# Fitting an antibody to a bacterial histidine triad nucleotide-binding protein

The site on this bacterial histidine triad nucleotide-binding protein posed a mixed chemical problem. Its loops interleaved isoleucines and prolines with acidic and basic residues, so a binder had to cover nonpolar surface while accommodating nearby charges and exposed backbone.

Target sequence: MCDCIFCKIVKGDIPSPRLYEDENFIVIRDINPLCKVHDLIITKKHIKSVNEIEKEDEKVFASLFTVAKKIAALENMSESGYRVVVNSGKDSGQAVPHFHAHVLGGEDLKGKLQGM

Starting antibody Fv: VH: QVQLVQSGGEVKKPGASVKVSCKASGYTPKYYYDSWVRQAPGQGLEWMGWIDPRFGNTNYEQKFQGRVTMTTDTSTGTAYMELRSLTSDDTAVYYCARSEYPPGSPSSGYGMAVWGQGTTVTVSS VL: DIQLTQSPDSLAVSLGERATINCKSSQSLYYSYYNKNFLAWYQQKPGQPPKLLIYWASTRASGVPDRFSGSGSGTDFTLTISSLQAEDVAVYYCQQFASSPLTFGGGTKVDIK

Modelled complex:
């Protein structure tokens, strides 16, 4: 069914240390980080993008920002701040057709990460 | 700088089980996974599986599925691999190997950068 | 499953000369999202555990001498030792981490001629 790289990571076909996991998400570090902390919140269900979210999927996303908050705490960014970015579709730069949110921080991001 | 220290060698009879331990010296990283790899005498390396210790997720090579259990005691930083129903074909050196994800650094998390010294398991009647 | 075929099975190289080891994968190890090939190289000396030399096909691990280099992409990969030293006598393994089960090549034994 799904052979995208994030589906393989979710299944454990590609080993990747998980910073967080629950019934709906895993979180891993991006291996090509754009800043000091660059984590990916990845849905376990293969949902291609924001545009592919269905009514039945809404409960998956109910905790998205709660997970981001937990990741920021794990990365010691609760006080310093962080950015959460979701790209949808080609013009946004979404490279993998599997929903993921970027959690970015650990340094001053103002004026940085152009094109993210 | 980090070393993985494994339990000592064991001699087992066919049908028995063995449980090998693997502990990081001096620290426990926050983000890592452990792999188990074995090497029969005079042979190459054979991957057995990996475990993500924080969540207990495992992925086992099919030939070991049902005979192997990998666990972690996160309070001590100790990984365990138990292999059941041993045969003479299981005689090998068993290695643990760790992949870590240090913050803010290029990562070898997709390579087995830290290895234990190996544990020799001999299965003989 | 992804099979890795190493060649040669063994080679003997004079001190200071170049050693070349090939690894061929039955499937591509490249993922475009990361722009990386999911291949590693290990060195194993007698009685010792393997030591990581190269990951991402071409990135040297910390503390690995510059004479070791990795190259290649997709299905064809090469480990090169530019000037063989006495301490480089070992068996060398490639290993893919692109898809479970993770697999190793059969090994290449390098000796001094």
């Amino acid at each position: 069914m799904c052979d995208c790289i994030f589906c393989k990571i979710v299944k454990g076909d590609i080993p990747s240390p998980r910073l967080y996991e629950d019934e709906n998400f895993i979180v891993i570090r991006d291996i090509n980080p754009l800043c000091k902390v660059h984590d990916l919140i990845i849905t376990k269900k293969h949902i291609k993008s924001v545009n592919e979210i269905e009514k039945e999927d809404e409960k998956v996303f109910a905790s998205l920002f709660t997970v981001a908050k937990k990741i920021a705490a794990l990365e010691n960014m609760s006080e310093s701040g962080y950015r959460v970015v979701v790209n949808s579709g080609k013009d946004s730069g979404q490279a993998v057709p599997h929903f993921h949110a970027h959690v970015l921080g650990g340094e001053d991001l103002k004026g940085k990460l152009q094109g993210m | 700088q980090v070393q993985l220290v494994q339990s000592g060698g064991e001699v087992k009879k066919p049908g028995a089980s063995v449980k090998v331990s693997c502990k990081a010296s001096g620290y426990t990283p926050k983000y890592y996974y452990d792999s188990w790899v074995r090497q029969a005498p005079g042979q190459g390396l054979e991957w057995m599986g990996w475990i993500d210790p924080r969540f207990g997720n495992t992925n086992y090579e099919q030939k070991f599925q049902g005979r192997v259990t990998m666990t972690t005691d996160t309070s001590t930083g100790t990984a365990y691999m138990e292999l059941r129903s041993l045969t003479s074909d299981d005689t090998a050196v068993y290695y643990c190997a760790r992949s870590e994800y240090p913050p803010g650094s290029p990562s070898s998390g997709y390579g087995m950068a830290v290895w234990g010294q190996g544990t020799t398991v001999t299965v003989s009647s | 499953d992804i099979q890795l075929t190493q060649s040669p099975d063994s080679l003997a190289v004079s001190l200071g000369e170049r050693a070349t080891i090939n690894c061929k994968s039955s499937q591509s190890l490249y993922y475009s999202y990361y722009n990386k090939n999911f291949l590693a190289w290990y060195q194993q000396k007698p009685g010792q555990p393997p030591k990581l030399l190269i990951y991402w096909a071409s990135t040297r691990a910390s503390g690995v001498p510059d004479r070791f280099s990795g190259s290649g992409s997709g299905t064809d990969f090469t480990l090169t030792i530019s000037s063989l030293q006495a301490e480089d006598v070992a068996v060398y393994y490639c290993q893919q981490f692109a898809s479970s089960p993770l697999t190793f090549g059969g090994g290449t034994k390098v000796d001094i001629k």

All structures and binding effects here were computed, not measured. H: and L: mark the antibody's heavy and light chains, each numbered sequentially, and unprefixed residues belong to the target. Each candidate was compared with the parent sequence, meaning the best design up to that point.

## H:Y31→W + H:G104→D

With H:Y31→W + H:G104→D, predicted affinity held about level. In CDR-H1, tryptophan kept the tyrosine's contacts with L19 and R29 and also reached L74. In CDR-H3, glycine had grazed K36, but aspartate found no steady partner, despite the opposite charge. Neither substitution was kept.

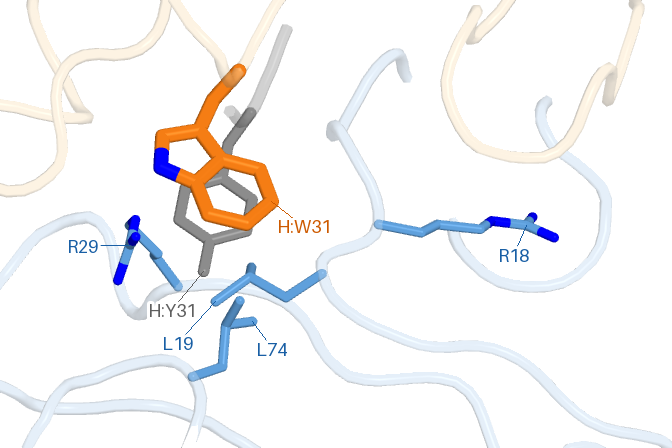
H:Y31→W near L19, R29 and L74, with the old side chain gray, the new one orange and target residues blue. Here and below, any dashes link polar atoms that lie close in one sampled model; a bond that most other predictions lack is treated as absent in the text.

## H:Y101→S + L:S99→D

H:Y101→S + L:S99→D gave a better predicted binder. Serine in CDR-H3 preserved both the P17 contact and the backbone hydrogen bond to R29, suggesting that the ring was dispensable. In CDR-L3, serine had only brushed K8 and D13, whereas aspartate formed a salt bridge with K8, albeit close to the like-charged D13. Either substitution could have supplied the gain, and both entered the parent sequence.

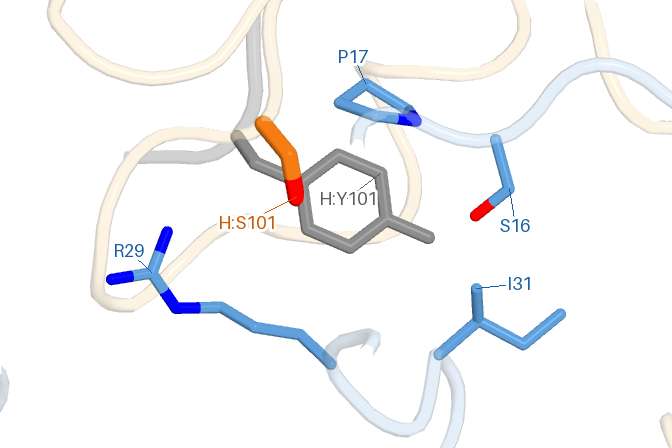
H:Y101→S beside S16, P17, R29 and I31.

## H:W50→H + L:D99→A

H:W50→H + L:D99→A made little difference to modelled binding. Histidine in CDR-H2 retained tryptophan's hydrogen bond to the G12 backbone and its P15 contact, but no longer lay against G12. Alanine gave up the K8 salt bridge while removing the acid beside D13, effects that may have offset each other. The parent sequence stood.

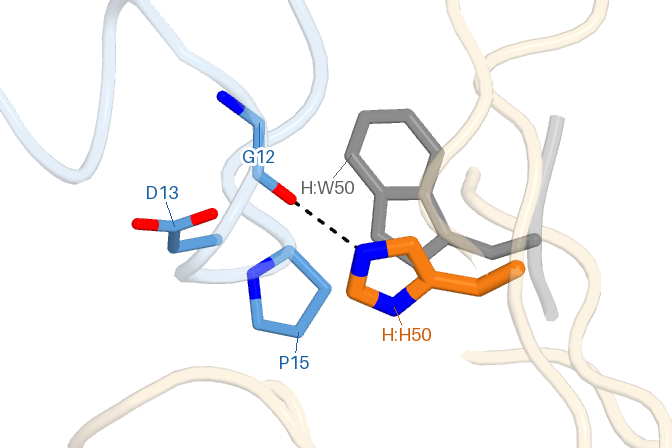
H:W50→H next to G12, D13 and P15.

## H:F55→Y + H:P102→L

For the H:F55→Y + H:P102→L candidate, predicted binding strength grew. Phenylalanine in CDR-H2 had lain along the stretch from R18 to E21. Tyrosine covered only Y20 and E21 but hydrogen-bonded to the E21 backbone, plausibly a good use of a hydroxyl beside a strand.

Leucine in CDR-H3 skimmed R29, as proline had, while new hydrogen bonds linked H:N57 to E21 and H:S101 to R29. Both substitutions were carried forward, their separate contributions unknown.

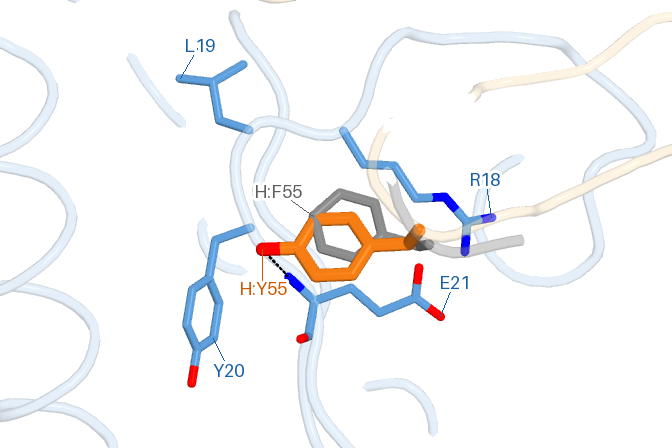
H:F55→Y alongside R18, L19, Y20 and E21.

## H:W50→Y

H:W50→Y alone improved predicted affinity and joined the parent sequence. Tyrosine kept the G12 backbone hydrogen bond and the P15 contact while losing the packing against G12, and H:R54 settled against L19. A phenol may have fitted this loop better than the bulkier indole. However, histidine had made the same direct contacts without a gain in its paired candidate, so those contacts were not a full explanation.

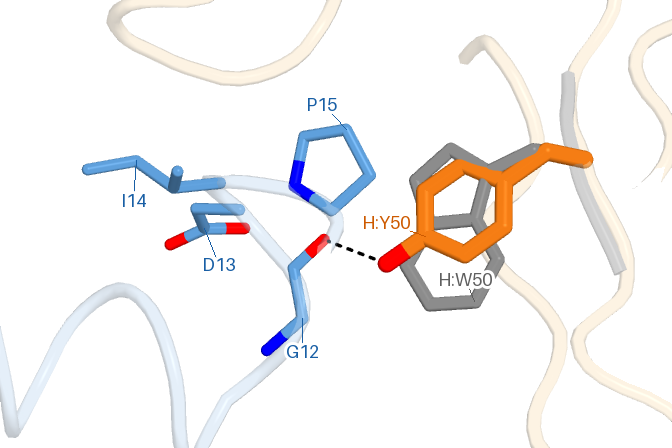
H:W50→Y by the loop residues G12, D13, I14 and P15.

## H:K30→Y

H:K30→Y produced a worse predicted binder and was dropped. This CDR-H1 lysine had only marginal contact with L74, and tyrosine had no steady contact at all. So small a change at the interface did not explain the decline.

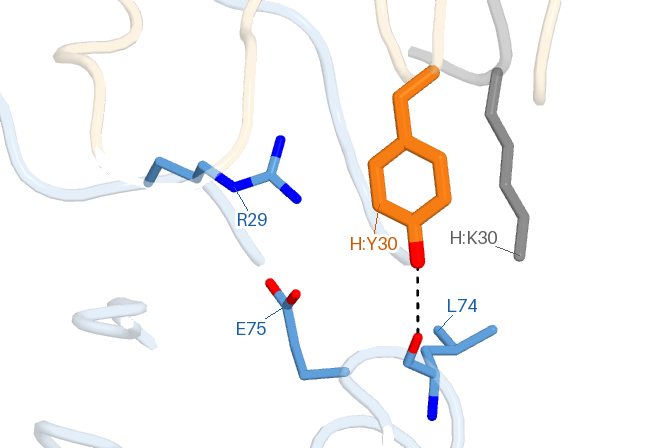
H:K30→Y in the vicinity of R29, L74 and E75.

## H:Y31→L + L:Y33→V

H:Y31→L + L:Y33→V left computed binding about the same. Leucine held L19 and R29 and added P17. In CDR-L1, valine kept A95 and V96 and picked up I5, but lost the tyrosine's contacts with F6 and L40 and its hydrogen bond to D30. Aliphatic side chains seemed tolerable here, at least together, but were not adopted.

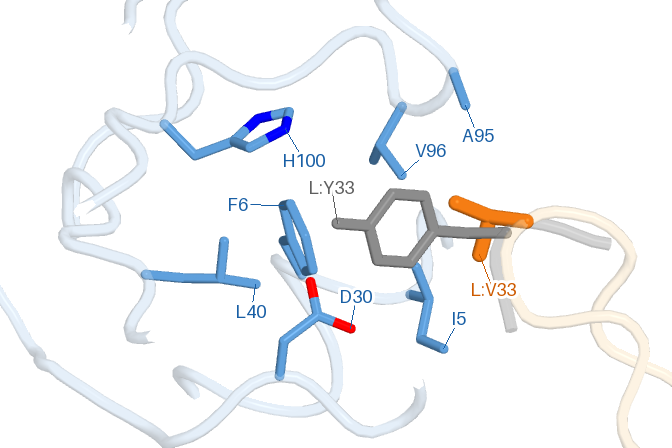
L:Y33→V among I5, F6, D30, L40, A95 and V96.

## H:S108→A + L:Y34→I

For H:S108→A + L:Y34→I, modelled binding strength persisted, and the parent sequence was retained. Alanine in CDR-H3 rested on I31, which serine had only grazed. Isoleucine in CDR-L1 reproduced the tyrosine's contacts with I5 and I31 and its backbone hydrogen bond to N32, which required no particular side chain. Elsewhere, some packing shifted and the H:S101 backbone bond to R29 disappeared.

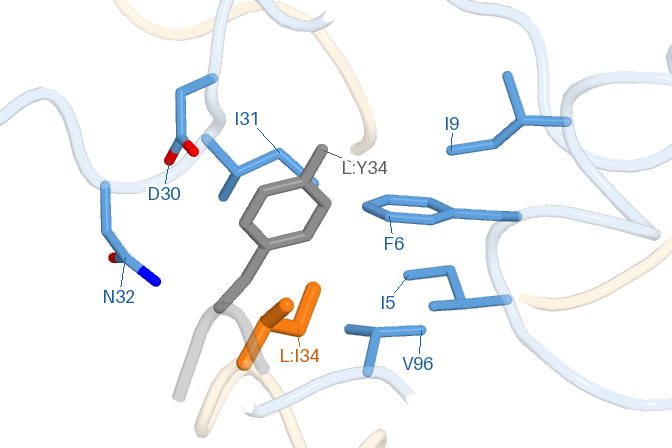
L:Y34→I with I5, I31, N32 and neighboring target residues.

## L:Y34→W

After L:Y34→W, predicted affinity was essentially maintained. Tryptophan kept the tyrosine's interactions, spread onto I9, I28, D30 and N32, and hydrogen-bonded to D30. Meanwhile, a backbone hydrogen bond between H:G104 and K36, present in the parent sequence, was lost. The wider footprint brought no net benefit, so tyrosine stayed.

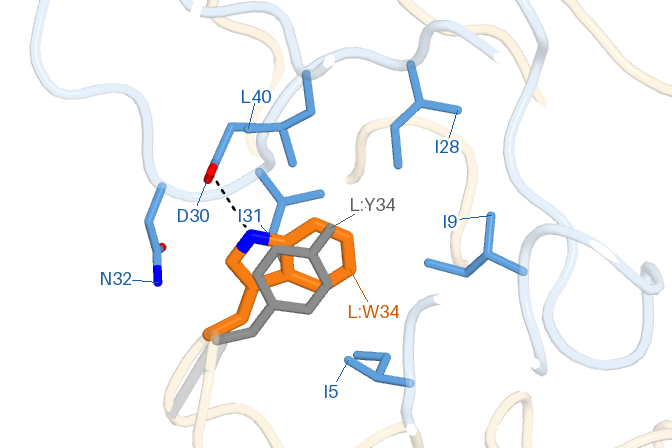
L:Y34→W amid I5, I9, I28, D30, I31 and N32.

## H:Y31→F

H:Y31→F yielded a comparable predicted binder and was not kept. Phenylalanine retained L19 and R29 and reached L74, as tryptophan had. The hydroxyl apparently mattered little, consistent with a position that mainly supplied nonpolar surface.

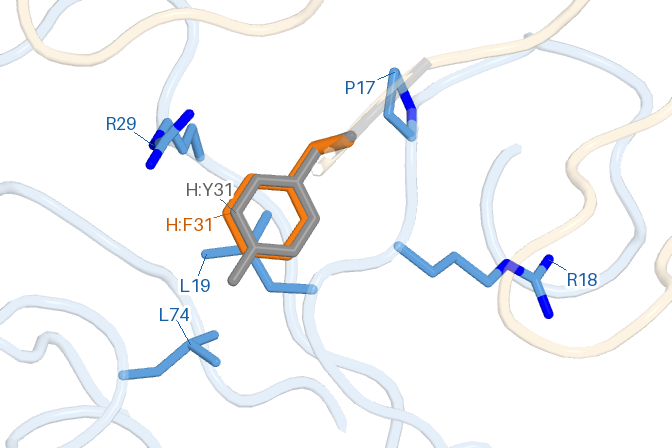
H:Y31→F close to P17, L19, R29 and L74.

## H:Y31→R

H:Y31→R weakened modelled binding and was discarded. Arginine still touched L19 and formed salt bridges with D39 and E75, but it replaced the tyrosine's packing on R29 with a positive charge next to that residue. CDR-H3 also lost contacts with P17 and R29. Repulsion and disturbed packing probably outweighed the new ion pairs, since the uncharged replacements had all been tolerated.

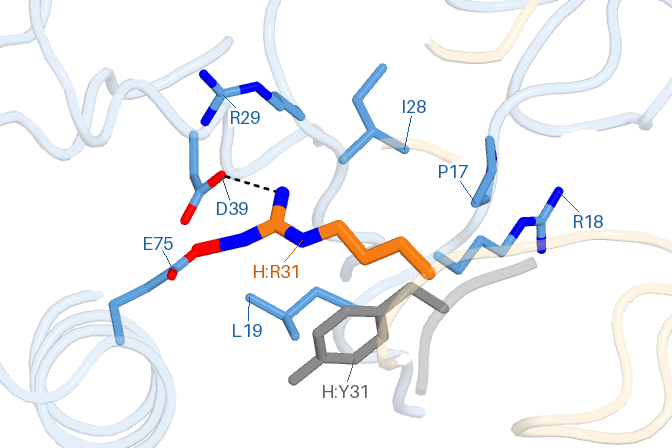
H:Y31→R with L19, R29, D39 and E75 among the surrounding residues.

## H:Y50→W + H:G104→V

For H:Y50→W + H:G104→V, predicted binding strength fell sharply, and both were rejected. Tryptophan lay against G12 and P15 but lacked the tyrosine's hydrogen bond to G12. Valine lost the glycine's backbone bond to K36, perhaps because a branched residue constrained the loop.

The earlier single substitution suggested that restoring tryptophan accounted for part of the cost. Valine's share was unclear, as the K36 bond had also vanished with L:Y34→W at no net penalty.

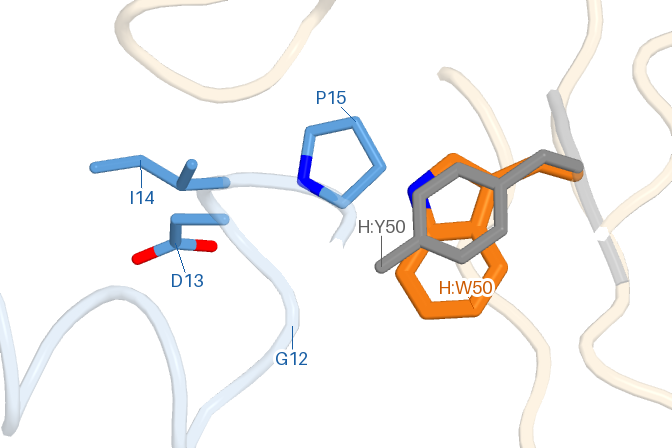
H:Y50→W facing G12, D13, I14 and P15.

## L:Y31→F

L:Y31→F left predicted affinity roughly unchanged, so it was not adopted. The CDR-L1 ring still covered I5 and I14, but the hydrogen bond to K8 went with the hydroxyl. The L:D99 salt bridge and the H:G104 backbone bond also disappeared, while L:K36 and L:F38 gained packing. Either that packing compensated, or the lost polar contacts had contributed little.

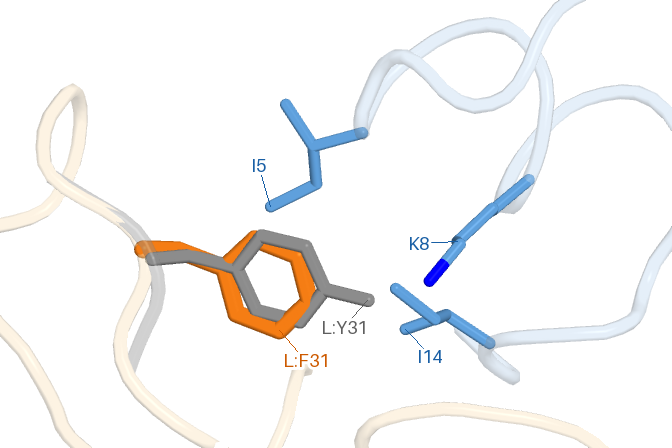
L:Y31→F against I5, K8 and I14.

## H:R54→N + L:F97→L

H:R54→N + L:F97→L gave neither a better nor a worse predicted binder. In CDR-H2, arginine had touched L19 and hydrogen-bonded to its backbone, whereas asparagine bonded to the R18 backbone instead. Leucine in CDR-L3 remained as peripheral to I14 as phenylalanine had been. The strand seemed to accept either polar partner, and the parent sequence stood.

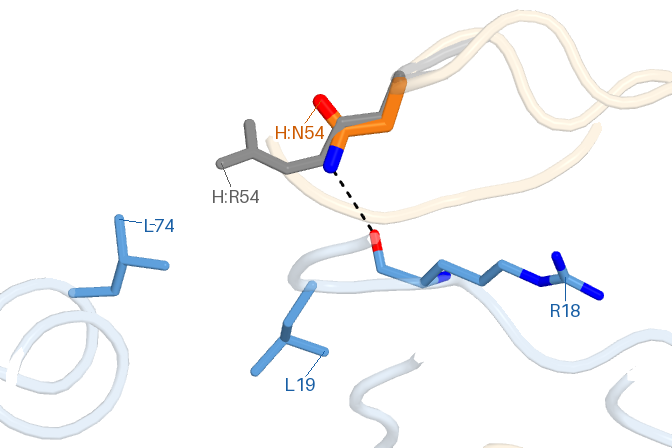
H:R54→N near R18, L19 and L74.

## L:F38→D

L:F38→D made computed binding much weaker and was rejected. The CDR-L1 phenylalanine had rested on I14, while aspartate made no steady target contact. The likely cost was replacing a hydrophobic ring with a charge beside nonpolar surface, although the ring may also have supported the surrounding loops.

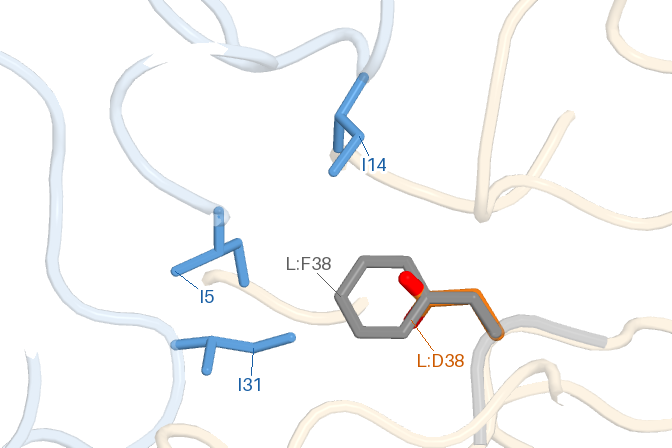
L:F38→D opposite I5, I14 and I31.

## What this target wanted from a binder

The best design combined H:W50→Y, H:F55→Y, H:Y101→S, H:P102→L and L:S99→D. It was predicted to bind far better than the starting antibody, with a confidently modelled interface.

Final sequence: VH: QVQLVQSGGEVKKPGASVKVSCKASGYTPKYYYDSWVRQAPGQGLEWMGYIDPRYGNTNYEQKFQGRVTMTTDTSTGTAYMELRSLTSDDTAVYYCARSESLPGSPSSGYGMAVWGQGTTVTVSS VL: DIQLTQSPDSLAVSLGERATINCKSSQSLYYSYYNKNFLAWYQQKPGQPPKLLIYWASTRASGVPDRFSGSGSGTDFTLTISSLQAEDVAVYYCQQFADSPLTFGGGTKVDIK

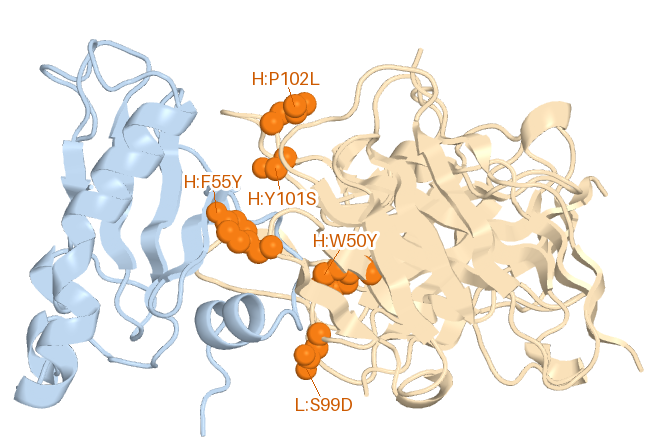
The final complex, with the target pale blue, the binder pale orange and side chains that differ from the start as orange spheres.

The predictions favored nonpolar cover for I5, I14 and I31, supplied by L:Y31, L:Y34, L:F38 and L:W56, together with an uncharged, hydrophobic side chain at H:31 against L19 and R29. Various hydrophobic residues served at H:31, L:33 and L:34, and extra bulk at H:31 or L:34 earned nothing.

Along the exposed backbone, they favored hydrogen-bonding side chains, most clearly tyrosine at H:50 by G12 and P15, with H:D52, H:R54 and H:N59 nearby. H:Y55 with H:L102, and H:S101 with L:D99, were supported only as pairs, and the K8 salt bridge appeared dispensable.

They argued against aspartate at L:38, arginine at H:31, tyrosine at H:30, and tryptophan at H:50, especially combined with valine at H:104.